Target, a DUF5067 domain-containing protein from Eubacteriales: MMKKRLVRWLAFLAAAMFLFTGCGAKDFSMKEDMGIKVDGKWYPIFQDAAPLLSALGSDYELFAAPSCLYDGEDKEFAYAGCSVFTNPGNGGIDVWYIIRLTDDSLETARGIKVGDTKDAVVKAYGDKYYMESDYQMVYSISGKQGDLASPCMIIDFENDKVSCIEIYYPTNV

Starting nanobody: EVQLVESGGGVVQPGGSLRLSCVASRISYHNDIMAWYRQTPGNQRDWLATISLQGNTNYADSVKGRFTVSRDNAKNTVYLQMNSLRPEDTALYYCRDWDSGYWGQGTLVTVSS

Structure prediction before any mutation:
Amino acid sequence: MMKKRLVRWLAFLAAAMFLFTGCGAKDFSMKEDMGIKVDGKWYPIFQDAAPLLSALGSDYELFAAPSCLYDGEDKEFAYAGCSVFTNPGNGGIDVWYIIRLTDDSLETARGIKVGDTKDAVVKAYGDKYYMESDYQMVYSISGKQGDLASPCMIIDFENDKVSCIEIYYPTNV
Amino acid sequence: EVQLVESGGGVVQPGGSLRLSCVASRISYHNDIMAWYRQTPGNQRDWLATISLQGNTNYADSVKGRFTVSRDNAKNTVYLQMNSLRPEDTALYYCRDWDSGYWGQGTLVTVSS
């Protein structure tokens, strides 16, 4: 009984701290933002995809094609609400370099989901972004528009709501 | 989100040619790799060809030597030139923005005598 109440208090405090940090949001960073959390565990991008794919499960459709840049195949592991994109790595592994979120089943490191408003995104991540187009917002490590080698988070909007989120580590530079 | 529109499908005789186009009205942030696929009823989409932004290409063995992928980056357009068409090439043809996973609606190619 006391453990459940303590856990609820800790979860409440974590949620409150998140809600109060929007305008003073930390800069977008490789360590904290370039990955995905699945069932409480953090998976950093640009690593062997096998642990992440194990956590997401086996209910995916696989699309594969010979890579233009590497020996082996580029792949998409397409789940109902997200996709994981991989390049071939050494030793026959699949190295993931994109996760794309298309529904609200997963959230970004700072708690943003498909369906959130633009205001919620800016509250969580701050105003150090650029608009790549009138519907596409980018938070990047370099902060430089046009720097195609910079790891980034890309957020698409439809009607002021997040419609798609990508965490992208450029490998084709 | 990426919006892709294929065109150029139709009915041709065996040994004929068609040129498919794929026009992007919105492009992905990482619009580097475009691909062509085809699909027959009841089957998975089959990869045919890939072209990078720099013009590097790969082809499936089934179409190598008969199909040529090219792109015009100023028009955000990718082409598939299909020569020496066979009845087995009858399918719905899709373009795909590979790194985003977005697909066009498809254009139907029918090869029949």

The site was a stretch of target strands and neighbouring loops. Nanobody CDR1 lay against target Tyr130, Ile154, Glu166 and Tyr168, CDR2 met the loop around target Cys68, and CDR3 reached from target Phe63 and Glu76 across to Tyr97 and Arg100. Numbering is sequential along each chain, with no antibody scheme. Nothing here was measured in the lab: all structures and effects on binding are computed predictions.

The first design put aspartate in place of Gly101 in CDR3 and was predicted to bind worse. The glycine had only grazed target Glu76, Phe85 and Arg100. The edited nanobody had no reliable modelled pose, so crowding or repulsion from Glu76 remained only possible explanations.

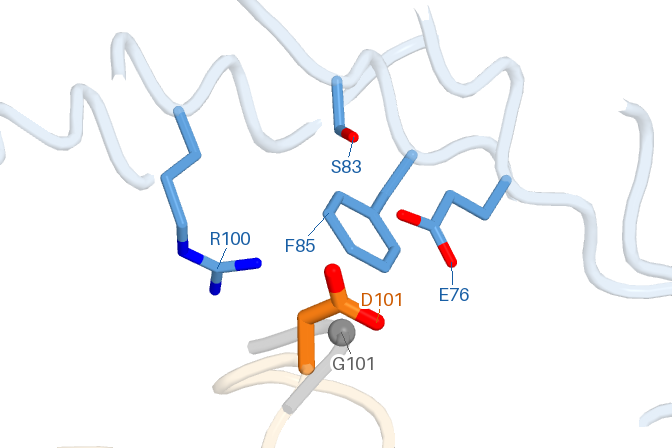
Aspartate (orange) in place of Gly101 (gray), with target Glu76, Phe85 and Arg100 (blue). In every panel, a dashed line is a polar contact in that particular model; the description keeps to bonds found in a majority of the models.

With tyrosine in place of Ser100, also in CDR3, predicted affinity fell. The serine had hydrogen-bonded to target Arg100 through its backbone. The tyrosine version could not be placed with confidence, so whether the ring disturbed that bond was unclear.

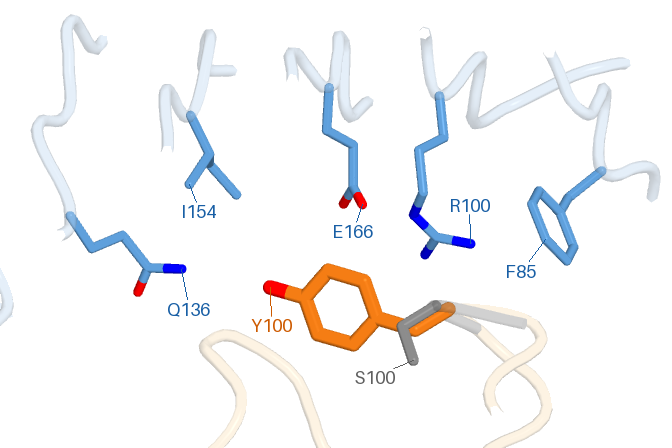
Tyrosine in place of Ser100, with target Phe85, Arg100 and Glu166.

Tyrosine in place of Trp98 was predicted to destabilize the complex severely. This CDR3 tryptophan had rested on target Phe63, Ala64, Ala65, Asp74 and Lys75. No dependable pose emerged for the replacement, but a single ring plausibly covered too little of a patch that suited the broad indole.

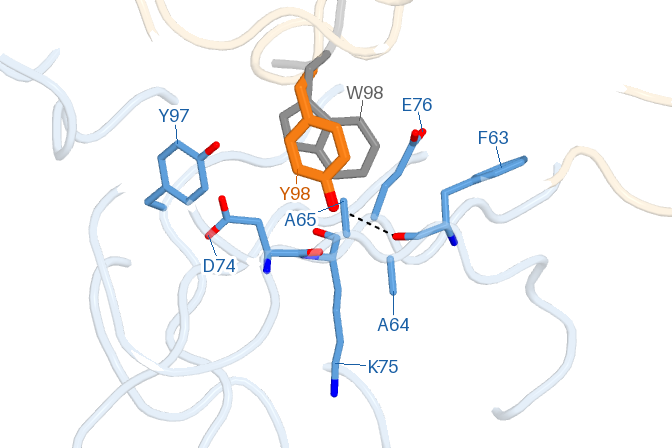
Tyrosine in place of Trp98, with target Phe63, Ala64, Ala65, Asp74 and Lys75.

Arginine in place of Tyr102 left predicted affinity about the same. The CDR3 tyrosine had just brushed target Arg100, and the arginine found no lasting partner. Nanobody Asp99 also stopped packing against target Tyr97, at no evident cost. The starting sequence remained the current lead.

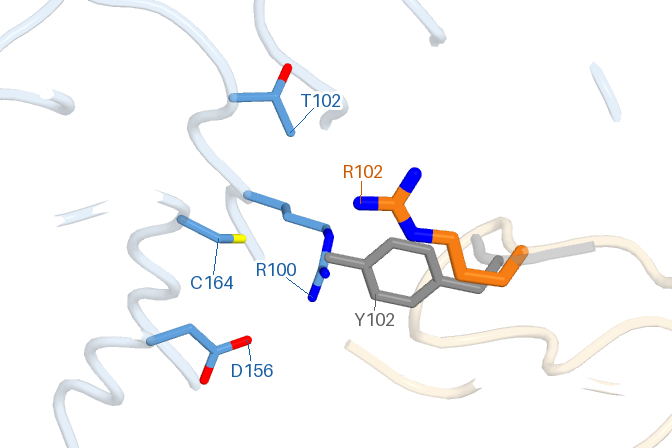
Arginine in place of Tyr102, with target Arg100, Thr102 and Asp156.

Proline in place of Thr50 in CDR2 was expected to hurt. The threonine had sat against target Cys68, while the proline design's pose was uncertain. Proline lacks a backbone NH and fits poorly within strands, so it may have distorted the nanobody here.

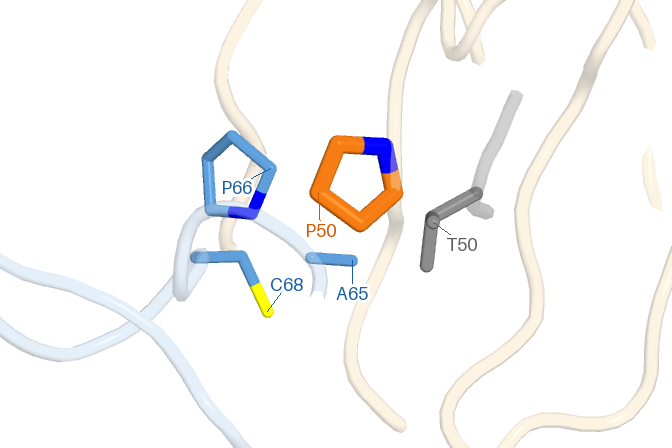
Proline in place of Thr50, with target Ala65, Pro66 and Cys68.

In CDR1, glutamine in place of Asp32 raised predicted affinity. The aspartate had no consistent contact with the target, whereas the glutamine packed against target Asn172. A longer, neutral side chain probably reached this polar neighbour more easily, and shedding a negative charge near a fairly acidic surface may also have mattered. This design became the current lead.

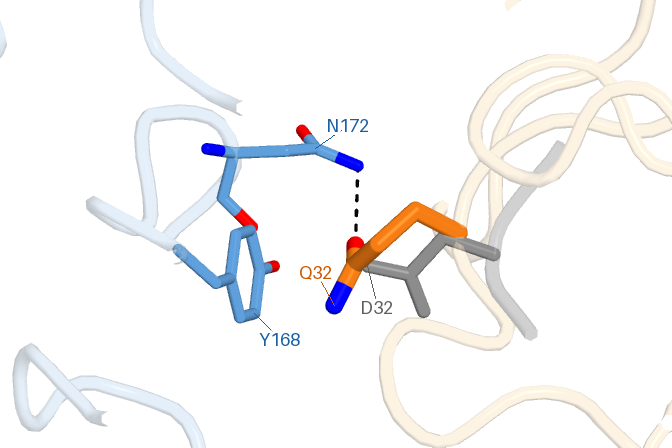
Glutamine in place of Asp32, with target Tyr168 and Asn172.

Tyrosine in place of Ser100 was tried again, now alongside Gln32, and predicted affinity was far lower than for the current lead. Where serine had made its backbone hydrogen bond to target Arg100, tyrosine again gave no trustworthy pose. The repeat suggested that a bulky ring was hard to accommodate here.

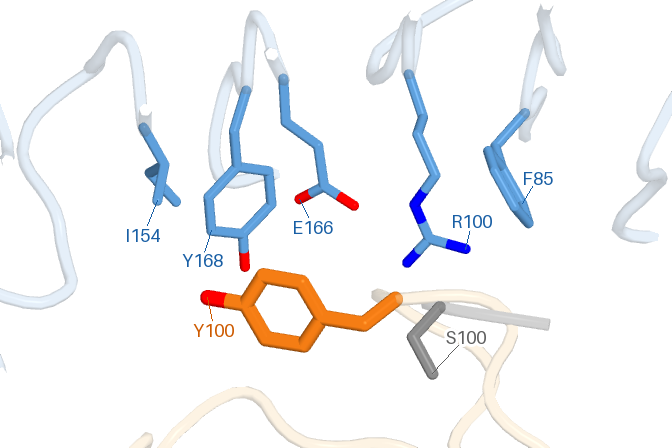
Tyrosine in place of Ser100 in the Gln32 background, with target Phe85, Arg100 and Tyr168.

A design with tryptophan in place of Tyr29 in CDR1 was predicted to bind worse. The tyrosine had hydrogen-bonded to target Tyr130 and nestled among Glu132, Val138, Leu148, Cys152, Ile154 and Tyr168. Tryptophan kept Glu132, Val138 and Leu148 but lost the others, including the hydrogen bond. Its wide, rigid rings seemed unable to enter the pocket as far.

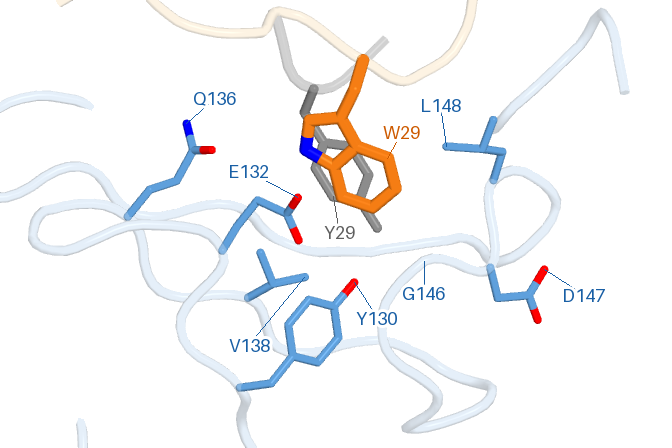
Tryptophan in place of Tyr29, with target Tyr130, Glu132, Val138 and Leu148.

Lysine in place of Arg26, also in CDR1, lowered predicted affinity. Both side chains lay against target Tyr135, so the contacts did not explain the difference. Arginine's flat guanidinium may simply have suited an aromatic neighbour better.

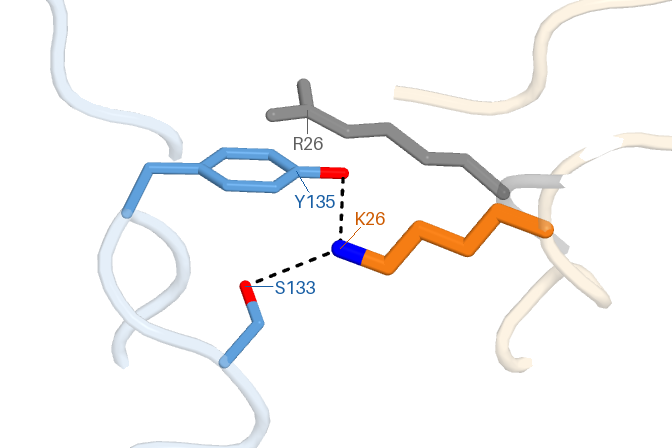
Lysine in place of Arg26, with target Ser133 and Tyr135.

Asparagine in place of Ile51 in CDR2 was predicted to destabilize the complex. The isoleucine's marginal contact with target Cys68 disappeared, and nanobody His30 no longer packed against target Ile98. This isoleucine usually faces a nanobody's core, so a polar replacement may have unsettled the nearby loops.

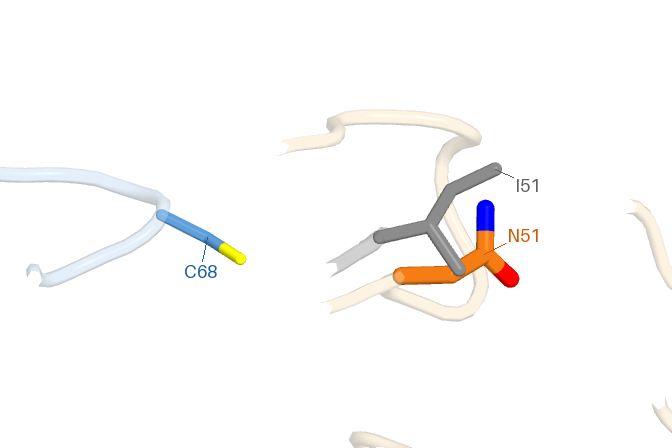
Asparagine in place of Ile51, with target Cys68.

Arginine in place of Tyr29 was expected to help. It preserved the hydrogen bond to target Tyr130 and the packing on Ile154, while giving up the tyrosine's other packing. Elsewhere, nanobody Ile33 met target Leu69 and nanobody Asp99 gained a backbone hydrogen bond to target Arg100, though nanobody His30 left target Ile98.

Unlike tryptophan, the slender arginine could apparently still reach Tyr130, and its charge may have suited nearby target Glu132. The current lead now carried Arg29 and Gln32.

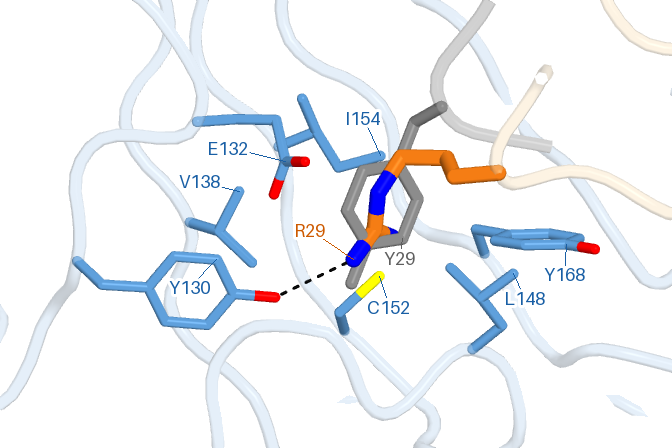
Arginine in place of Tyr29, with target Tyr130, Glu132, Ile154 and Tyr168.

Predicted affinity was essentially unchanged with tyrosine in place of Asn31 in CDR1. In the current lead, the asparagine had hydrogen-bonded to target Thr171 and the backbone of Asn172, and packed against the latter. Tyrosine held no stable contact, and nanobody Ile33 lost target Leu69. Nanobody Arg29 gained packing on target Cys152 and Tyr168, perhaps compensating. The edit was not kept.

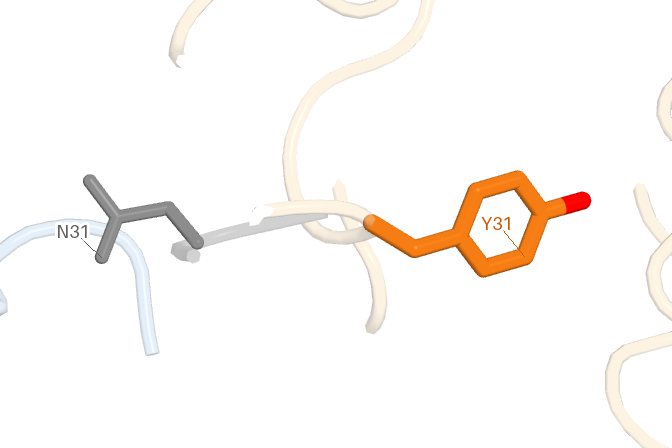
Tyrosine in place of Asn31, with the old nanobody overlaid on the new pose and no target residue near enough to draw.

Isoleucine in place of Asn31 was predicted to bind much worse. It too lost the asparagine's contacts, but so had tyrosine, so that alone could not explain the drop. Nanobody Ile33 shifted from target Leu69 to Asn172, and nanobody Arg96 picked up target Phe63. Packing was lost between nanobody His30 and target Glu166, and between nanobody Asp99 and target Tyr97. Branching close to the backbone may have reshaped CDR1.

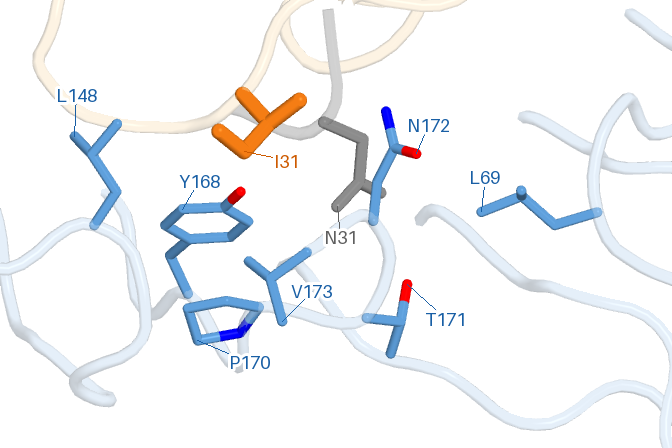
Isoleucine in place of Asn31, with target Leu69, Thr171 and Asn172.

Glutamate in place of Asp99 in CDR3 was predicted to stabilize the complex. Both residues hydrogen-bonded to target Tyr97, packed against Tyr97 and Ile98, and made a backbone hydrogen bond to target Arg100. The contacts therefore gave no explanation, although the extra methylene might have eased their geometry. Glu99 joined Arg29 and Gln32 in the current lead.

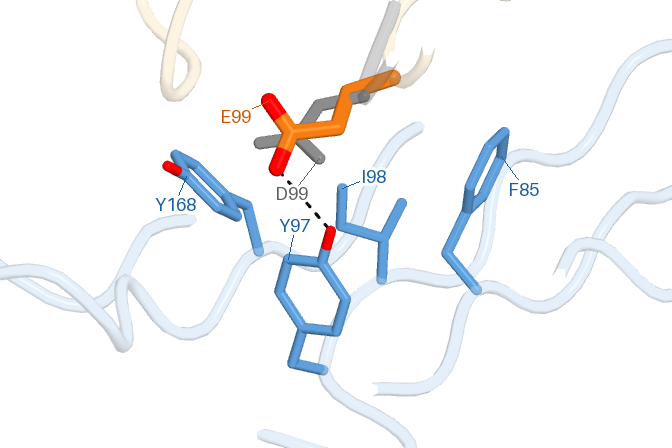
Glutamate in place of Asp99, with target Phe85, Tyr97 and Ile98.

With phenylalanine in place of Asn56 in CDR2, predicted affinity fell sharply. Either residue only skimmed target Cys68, leaving the size of the loss unexplained by contacts. The ring may have been left exposed, adding hydrophobic surface with little to bury it against.

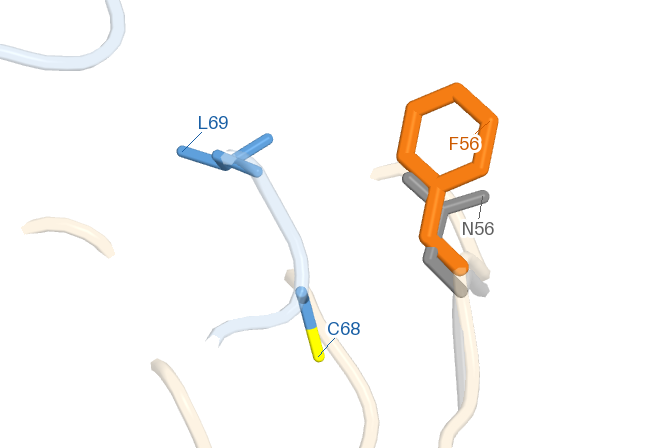
Phenylalanine in place of Asn56, with target Cys68 and Leu69.

Methionine in place of Ser100 was expected to hurt badly. The backbone hydrogen bond to target Arg100 survived, so the contacts did not reveal the cause. Together with the tyrosine designs, this suggested that the position favored a small, polar side chain.

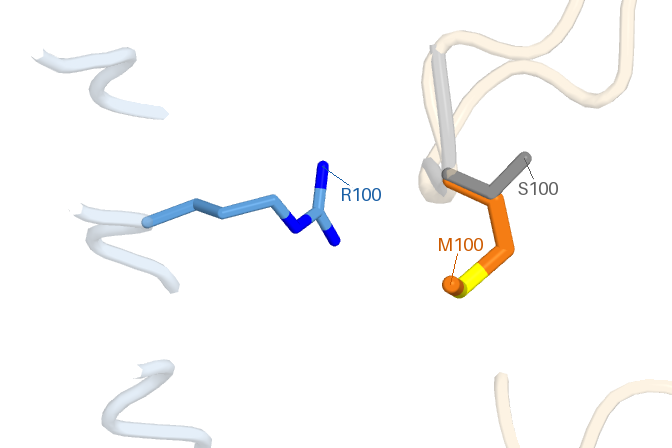
Methionine in place of Ser100, with target Arg100.

The best design overall combined arginine in place of Tyr29, glutamine in place of Asp32 and glutamate in place of Asp99. It was predicted to bind far better than the starting nanobody, with a confidently modelled interface.

Its sequence: EVQLVESGGGVVQPGGSLRLSCVASRISRHNQIMAWYRQTPGNQRDWLATISLQGNTNYADSVKGRFTVSRDNAKNTVYLQMNSLRPEDTALYYCRDWESGYWGQGTLVTVSS

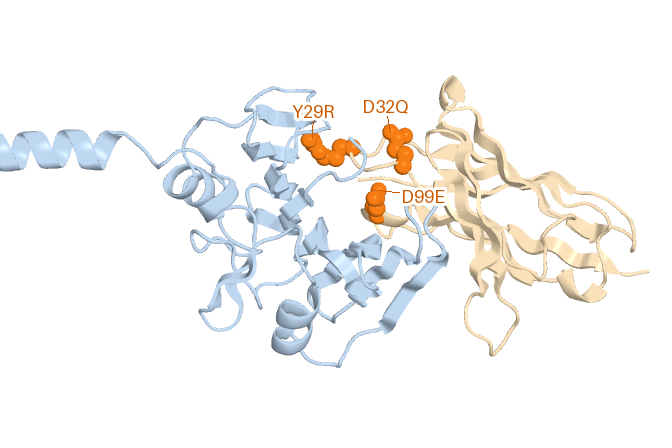
The whole final complex, with the target pale blue, the nanobody pale orange and the side chains that differ from the start as orange spheres.

For this target, the predictions favored a CDR3 with broad aromatic cover from Trp98 over target Phe63 to Ala65, Asp74 and Lys75. Next to it, they favored glutamate at 99 against target Tyr97 and Ile98, then a small serine whose backbone bonded to target Arg100.

In CDR1, they favored a position 29 side chain able to reach target Tyr130 and Ile154. Arginine did best, and in the final model it also formed a salt bridge with target Glu132. Glutamine was preferred to aspartate at 32 and arginine to lysine at 26, though neither had a steady contact in that model.

Other contacts were never tested by an edit. Nanobody His30 hydrogen-bonded to target Glu166, nanobody Arg96 paired with target Glu76, and nanobody Trp103 lay on target Phe63. Nanobody Ile33, Trp47, Ser52 and Asn58 helped Thr50 hold the target from Ala65 to Leu69.

The predictions argued against a smaller ring at nanobody position 98, bulk at 100, aspartate at 101, tryptophan at 29 and isoleucine at 31. In CDR2 they favored keeping Thr50, Ile51 and Asn56 over proline, asparagine and phenylalanine, respectively. Extra hydrophobic bulk never raised predicted affinity here, and the gains all came from long, flexible side chains with polar or charged tips.